User: The target is a MarR family transcriptional regulator from Coprobacillaceae.

Target sequence: MQENVKVMIDKVAVLRKVVGKYMMRNFKDMPLTGDQSRLLFVIKEHGHSQKEVAQYLHISDATLSVRIKRLEEAGYIIREQNPQDKRHSTVRLSKLGEEYLEICKDKMRHMEEVCSRGLTKEDHDAVLHMIDMIIKNMEDELKEEDDA

Starting nanobody: EVQLLESGGGLVQPGGSLRLSCAASGFTFDDYIMSWVRQAPGKGPEWVSGIDSFGDDTYYARSVKGRFTISRDNSKNTLYLQMNSLRAEDTAVYYCAREGFIVDSYGFFPFIDYRGQGTLVTVSS

Computed backbone of the complex, before any changes:
Amino acid sequence: MQENVKVMIDKVAVLRKVVGKYMMRNFKDMPLTGDQSRLLFVIKEHGHSQKEVAQYLHISDATLSVRIKRLEEAGYIIREQNPQDKRHSTVRLSKLGEEYLEICKDKMRHMEEVCSRGLTKEDHDAVLHMIDMIIKNMEDELKEEDDA
Amino acid sequence: EVQLLESGGGLVQPGGSLRLSCAASGFTFDDYIMSWVRQAPGKGPEWVSGIDSFGDDTYYARSVKGRFTISRDNSKNTLYLQMNSLRAEDTAVYYCAREGFIVDSYGFFPFIDYRGQGTLVTVSS
């Protein structure tokens, strides 16, 4: 019986559920939402340009402005006037924001460590290769259906 | 197509109780973490409660802990929120939400990927 694909698809669904449960349990006491946490990561790299932040997140300038204001009021972001263009302010993380990101990074590193227990680099590469091949095969079939 | 349909909202006096329901369709309900989010008039959204895909772990915002109980029935594709000891500040539109994750170069981030139409809860004296 050529059921390895069916078993694999079932296992991927189980993996997503178990990882989701782990994430919910480990983020339950975090003061910021996932969206807010992601915004802090993007601001750390791109806060010199709020247009770049909005483009990266695929949100409007108005939406970004509201989200930045809420994080600034909560103490995670500091707004700075751009000395070269007073019409555009930049934002950066406060000390509280930096400390929060380090907590997020530590939790993500621990999750990756747990997921990788007992796996070699070769195991990891082989799994990625097999998944990529299956994704490509299904995408190619869907494209042919669209073209037909 | 994903659909989340909330019901059970209404007008209730302080101290009263309501039970919200959310009928889910268009996806495998028991594969997903589900949550309730509320939005009071003129305010931003507030996460209220969450439940894992199996119903084993439940989580609550501090403002509702001890008064609200989230549950799910995976055989009926239904999410519930039992709200007891209601207060005026609980007045809001309550949304059923499906949680997903964004994975990018910065890491893994939980987020709400679908939200229903909402059901209005009004608590007035």
């Amino acid at each position: 019986m050529q059921e390895n694909v069916k078993v694999m698809i079932d296992k991927v669904a189980v993996l997503r559920k178990v990882v989701g449960k782990y994430m919910m349990r480990n983020f339950k006491d975090m003061p910021l939402t996932g969206d807010q946490s992601r915004l802090l990561f993007v601001i750390k790299e791109h806060g010199h340009s709020q247009k770049e932040v909005a483009q990266y997140l695929h949100i409007s300038d108005a939406t970004l402005s509201v989200r930045i204001k809420r994080l600034e009021e909560a103490g995670y972001i500091i707004r700075e006037q751009n000395p070269q263009d007073k019409r555009h302010s930049t934002v950066r993380l406060s000390k509280l924001g930096e400390e929060y990101l380090e907590i997020c990074k530590d939790k993500m590193r621990h999750m990756e460590e747990v997921c990788s227990r007992g796996l070699t680099k070769e195991d990891h590469d082989a799994v990625l290769h097999m998944i990529d091949m299956i994704i490509k095969n299904m995408e190619d079939e869907l494209k042919e259906e669209d073209d037909a | 197509e994903v659909q989340l349909l909330e019901s059970g909202g209404g007008l209730v006096q302080p101290g009263g109780s309501l039970r919200l329901s959310c009928a889910a369709s268009g996806f495998t309900f028991d594969d997903y973490i589900m949550s309730w989010v509320r939005q009071a008039p003129g305010k931003g959204p507030e996460w209220v409660s969450g439940i894992d895909s199996f119903g084993d772990d439940t989580y609550y915002a501090r403002s509702v802990k001890g008064r609200f109980t989230i549950s799910r029935d995976n055989s009926k594709n239904t999410l519930y929120l039992q709200m007891n000891s209601l207060r005026a500040e609980d007045t809001a539109v309550y949304y059923c939400a499906r949680e997903g994750f964004i994975v990018d170069s910065y890491g893994f981030f939980p987020f709400i990927d679908y939200r229903g139409q909402g059901t209005l809860v009004t608590v007035s004296s």

Expert: All the structures and outcomes discussed here are computed predictions of the binding interface, not measurements.

User: Numbering each chain sequentially, what does D57R/I102E do to the nanobody?

Expert: It scores below the starting design, which remains the working design. Originally, Asp57 in CDR2 forms a salt bridge with target Arg25, and Ile102 in CDR3 rests against target Arg38. The variant cannot be placed reliably on the target. Repulsion between Arg57 and target Arg25 is plausible, but either change could be responsible.

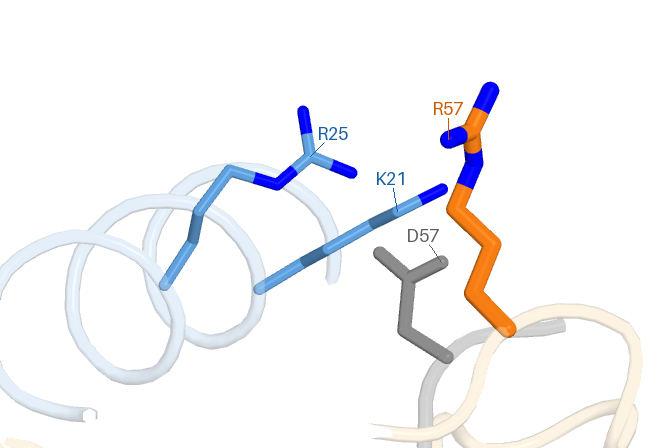
D57R is shown near target Lys21 and Arg25, with the old side chain gray, the new one orange and target residues blue. The close-ups each come from a single predicted structure, whose polar contacts are dashed; the text goes by what most predictions agree on, which may be fewer bonds.

User: What about F54D/S105R?

Expert: This pair is predicted to bind more tightly and becomes the working design. In CDR3, Ser105 only grazes target Tyr56, whereas the longer, positive Arg105 forms a salt bridge with target Glu45. In CDR2, Phe54 skims target Lys17 and Lys21, and Asp54 holds no steady contact, though its charge may suit those lysines. Binder Phe101 and Phe109 also pick up target Val19 and Gly34, respectively. Neither change can take the credit alone.

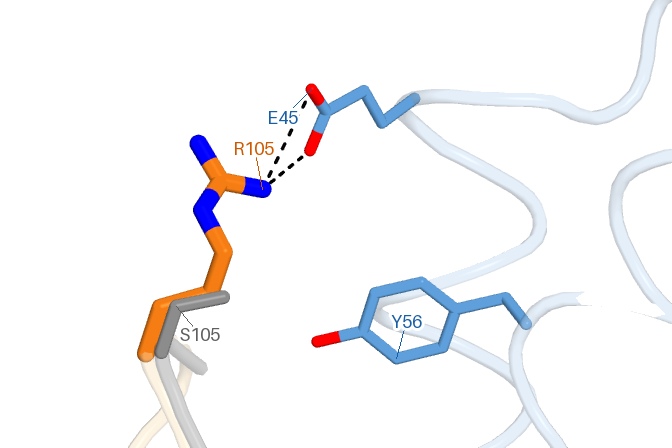
S105R is shown with target Glu45 and Tyr56.

User: How does F101Q/R105H compare with that?

Expert: It ranks lower and is dropped. In CDR3, Phe101 packs against target Val19, while the polar Gln101 merely brushes target Arg16 and Gly20. His105 trades the salt bridge for packing and a hydrogen bond with target Tyr56, and binder Tyr106 gains packing against target Glu45. The cost could come from the lost hydrophobic contact, the lost charge pair or both.

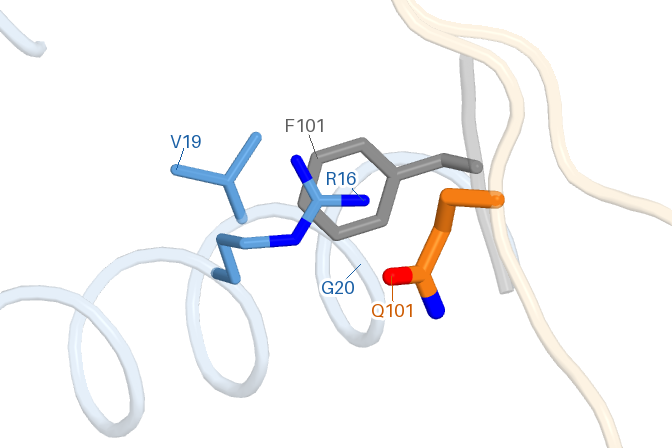
F101Q is shown with target Arg16, Val19 and Gly20.

User: And F111I on its own?

Expert: It outperforms the working design in silico and is carried forward. This CDR3 position lies against target Asp35 as either phenylalanine or the smaller, branched isoleucine, so the contacts do not explain the gain.

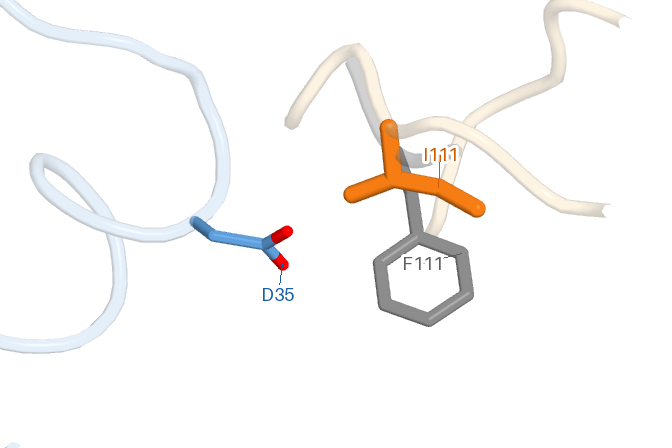
F111I is shown beside target Asp35.

User: What happens with G50W/Y106W?

Expert: It ranks about the same, so the working design stays. Gly50 in CDR2 hardly reaches target Met24, while Trp50 leans on both Met24 and Arg25. In CDR3, Trp106 preserves the tyrosine's packing against target Phe41, Val42 and Tyr56 and its hydrogen bond to Glu45. Other contacts come and go: binder Asp104 gains a hydrogen bond to target Tyr56, but binder Tyr59 and Phe101 lose target Met24 and Met23, respectively. The added bulk seems to redistribute contact without net benefit.

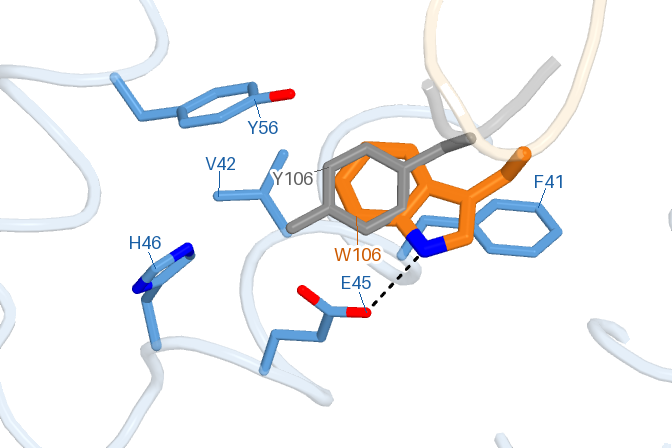
Y106W is shown with target Phe41, Val42, Glu45, His46 and Tyr56.

User: What does R105H do by itself?

Expert: It scores level with the working design, and Arg105 is retained. His105 packs against target Tyr56 instead of pairing with target Glu45, so that salt bridge appears replaceable. This also points to F101Q as the likelier cause of the loss in the third round.

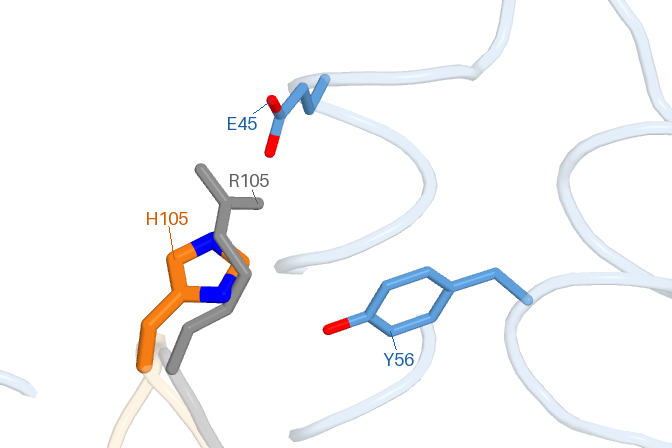
R105H is shown with target Glu45 and Tyr56.

User: How does I33F/P110I fare?

Expert: Predicted binding is essentially unchanged, and neither change is kept. In CDR1, Phe33 adds target Lys21 to the Gly20 and Met24 contacts of Ile33. In CDR3, Pro110 touches target Met23 and Gly34, while Ile110 touches Gly20, Met23 and Met24. Binder Phe108 gains target Met108, and binder Phe109 loses target Gly34. The larger hydrophobic pair appears to fit without adding an advantage.

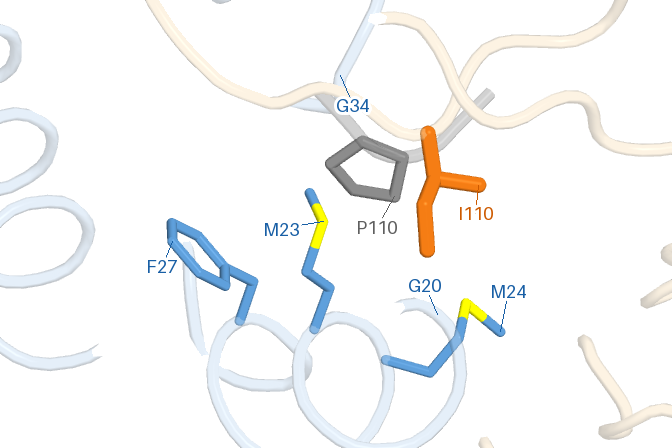
P110I is shown with target Gly20, Met23, Met24, Phe27 and Gly34.

User: What about G107F/F109H?

Expert: This is a far poorer predicted binder and is set aside. In the working design's CDR3, Gly107 just reaches target Met108, and Phe109 nestles among target Gly34, Ser37, Arg38, Phe41 and Met108. The variant has no dependable bound structure to inspect. Bulk at 107 may crowd the loop, and the more polar histidine may fill the phenylalanine's place poorly, but this round cannot separate the two.

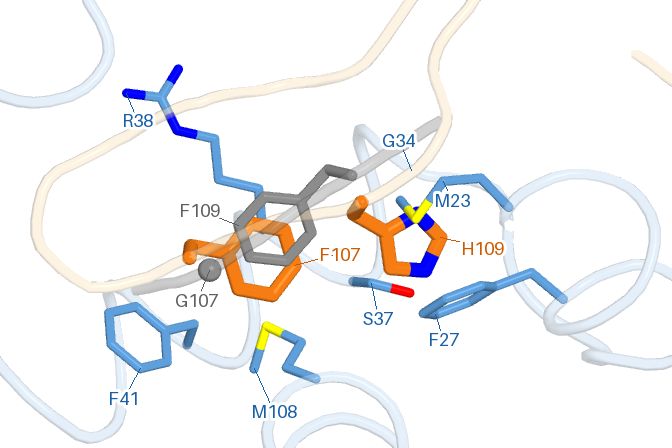
G107F/F109H is shown with target residues including Gly34, Ser37, Arg38, Phe41 and Met108.

User: And D104K?

Expert: It is predicted to bind much more weakly, so Asp104 stays. That CDR3 aspartate forms a salt bridge with target Arg38, and with lysine no convincing binding arrangement emerges. The likely reason is that an attraction gives way to two positive charges facing each other.

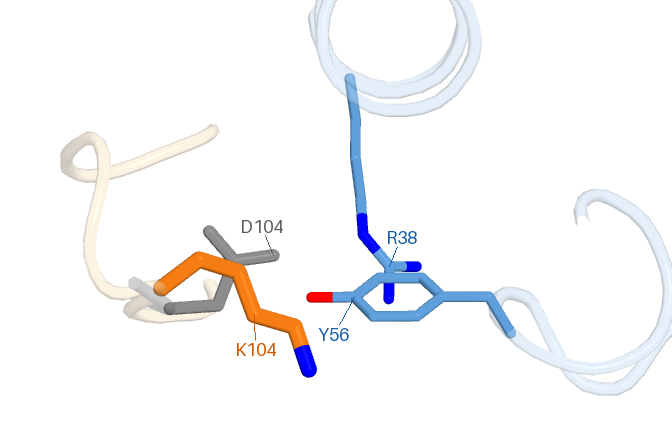
D104K is shown with target Arg38 and Tyr56.

User: What does Y59Q/D104R give?

Expert: It ranks far lower and is also discarded. Tyr59 in CDR2 normally lies along target Met24, Arg25 and Lys28 and hydrogen bonds to Arg25, but the variant's placement is too uncertain to assign new contacts. Arg104 repeats the charge reversal opposite target Arg38, which could explain the drop by itself, so the effect of Gln59 is unknown.

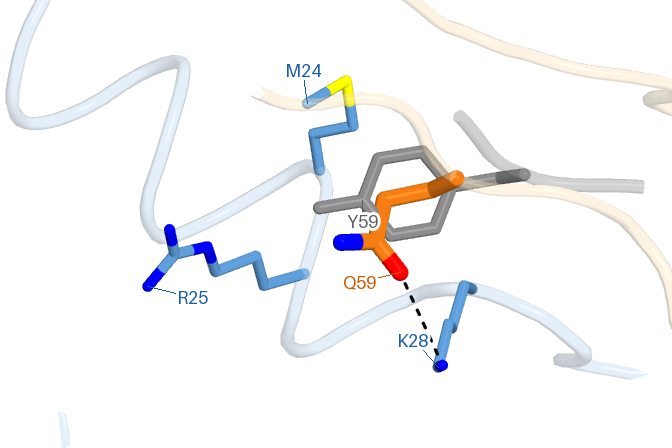
Y59Q is shown with target Met24, Arg25 and Lys28.

User: How about D31E/F108V?

Expert: It scores about even with the working design and is not adopted. Asp31 in CDR1 only brushes target Lys17, whereas the longer Glu31 packs against it and makes a salt bridge and a backbone hydrogen bond with target Arg16. In CDR3, Phe108 spans target Met23, Met111 and Glu112, but Val108 reaches only Met23. A gain in one loop may offset a loss in the other.

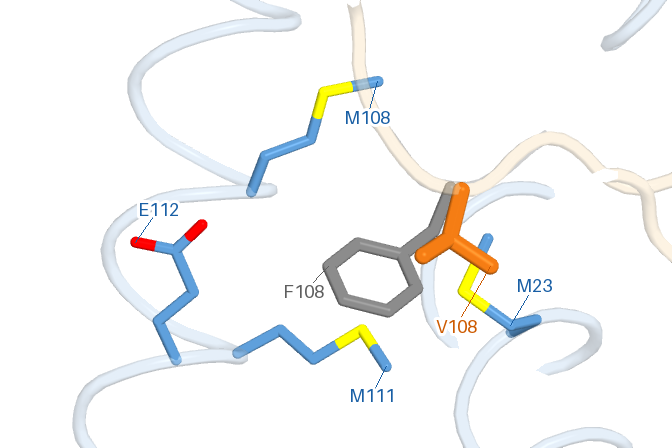
F108V is shown with target Met23, Met108, Met111 and Glu112.

User: What is the result for F101S/Y106H?

Expert: It underperforms in silico, leaving the working design in place. Phe101 covers target Arg16, Val19, Gly20 and Met23, while Ser101 offers just a hydrogen bond to Arg16. His106 keeps the tyrosine's contacts with target Phe41, Glu45 and Tyr56 but loses Val42. Contacts of binder Phe108 and Pro110 shift as well. Both changes shrink the nonpolar surface, and although neither is isolated, a polar residue at 101 again accompanies a loss.

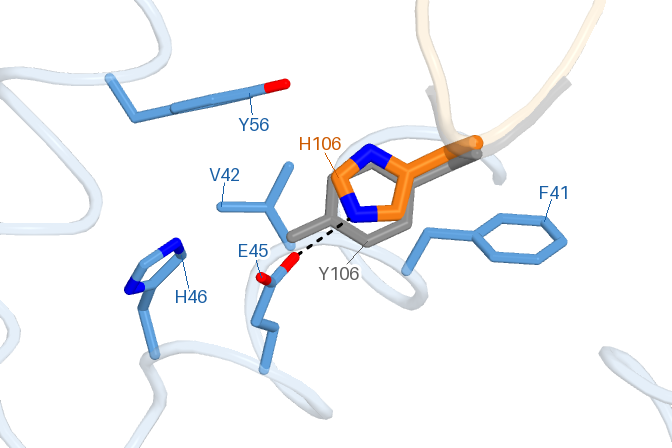
Y106H is shown with target Phe41, Val42, Glu45, His46 and Tyr56.

User: And P110G/I111V?

Expert: The ranking hardly moves, so Pro110 and Ile111 remain. Gly110 exchanges the proline's packing against target Met23 and Gly34 for a hydrogen bond between its own backbone and that of Gly34. Val111 meets target Asp35 as isoleucine does. Smaller residues seem tolerated here, at least together.

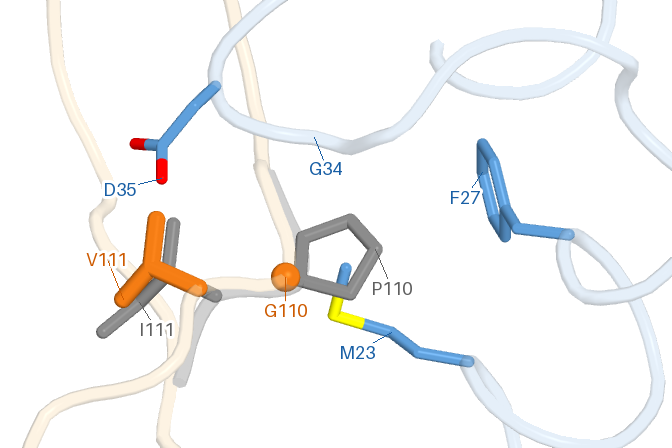
P110G/I111V is shown with target Met23, Phe27, Gly34 and Asp35.

User: What does G107K do?

Expert: It scores far below the working design and is dropped. Gly107 has only glancing contact with target Met108, yet the lysine variant yields no trustworthy complex. Glycine may be needed because space is tight or because the loop requires backbone angles that other residues disfavor. Either would also fit the round containing G107F.

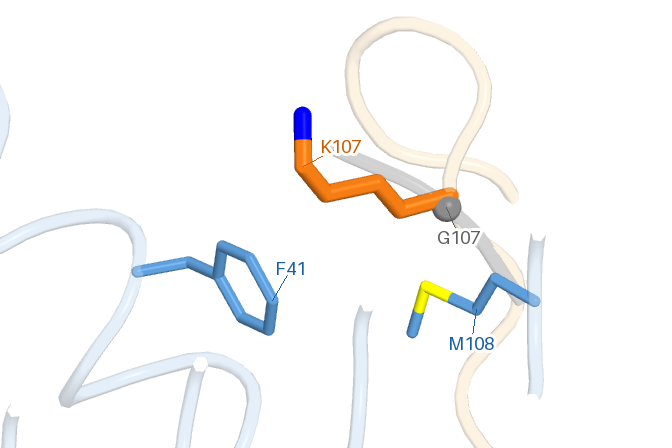
G107K is shown with target Phe41 and Met108.

User: What about D30Q?

Expert: It is a comparable predicted binder, and Asp30 stays. This CDR1 aspartate skims target Lys17, and Gln30 makes no lasting contact, so there seems little at stake in the swap.

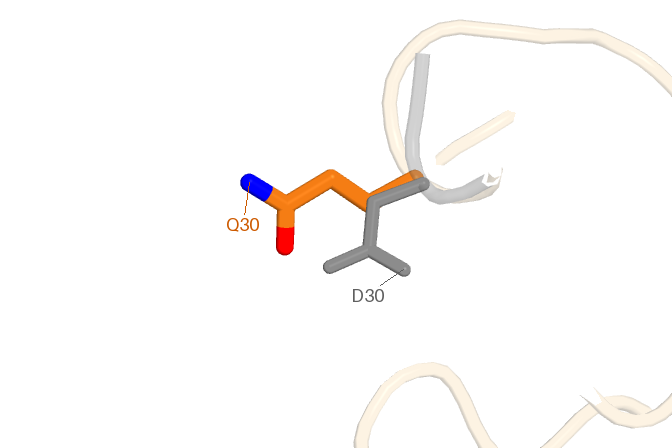
D30Q is shown with no target residue near enough to draw.

User: How does I33G/F108W fare?

Expert: It is predicted to bind much more tightly and becomes the working design. Trp108 keeps the phenylalanine's contacts with target Met23, Met111 and Glu112 and extends to target Val19 and Met108. It also hydrogen bonds to Glu112, and its ring offers an NH donor that phenylalanine lacks. Gly33 gives up the isoleucine's packing against target Gly20 and Met24, retaining only a light touch on Met24.

Elsewhere, binder Asp54 gains salt bridges with target Lys17 and Lys21, and binder Asp30 gains a backbone hydrogen bond to Lys17. Binder Asp52 loses its salt bridge with target Lys21, and binder Pro110 its packing against target Gly34. Tryptophan may fill the methionine-rich patch better while glycine lets the neighboring loops settle differently, but the gain belongs to the pair.

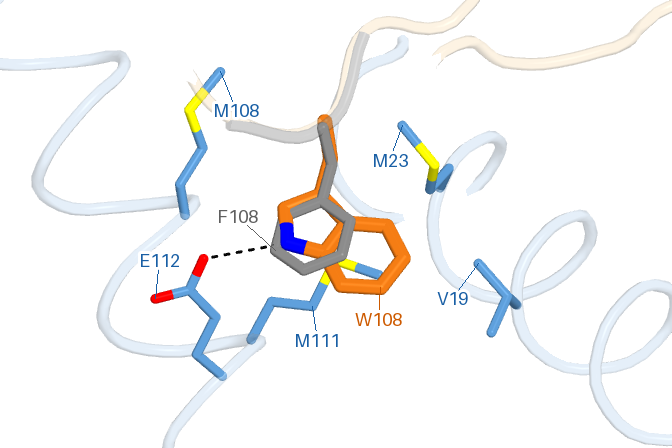
F108W is shown with target Val19, Met23, Met108, Met111 and Glu112.

User: Which design ranks highest overall?

Expert: The one carrying I33G/F54D/S105R/F108W/F111I. It ranks far above the start, and its interface is confidently predicted.

Final sequence: EVQLLESGGGLVQPGGSLRLSCAASGFTFDDYGMSWVRQAPGKGPEWVSGIDSDGDDTYYARSVKGRFTISRDNSKNTLYLQMNSLRAEDTAVYYCAREGFIVDRYGWFPIIDYRGQGTLVTVSS

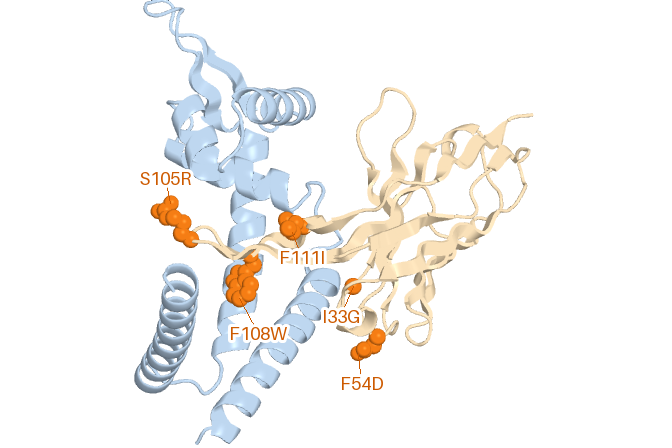
The final complex is shown with the target pale blue, the binder pale orange and the side chains that differ from the start as orange spheres.

User: What does this target want from a binder?

Expert: The predictions favor an aromatic CDR3 spread over the target's helices. Binder Phe101 and Trp108 cover the patch around target Val19 and Met23, with Trp108 favored in combination with Gly33. Binder Tyr106 and Phe109 pack around target Phe41, and tryptophan also appears acceptable at 106.

They also favor acidic side chains facing the target's basic ones. The clearest case is binder Asp104 with target Arg38. Binder Asp57 likewise pairs with target Arg25, where binder Tyr59 also packs, and binder Asp54 pairs with target Lys17 and Lys21. On the binder, arginine and histidine serve about equally at 105, isoleucine is preferred over phenylalanine at 111, and positions 30, 31 and 110 appear tolerant.

The predictions argue most strongly against a positive charge at 104 or a large side chain in place of Gly107. Polar replacements for Phe101 or Phe109 and a charge reversal at Asp57 also look unfavorable, though that evidence comes only from paired changes.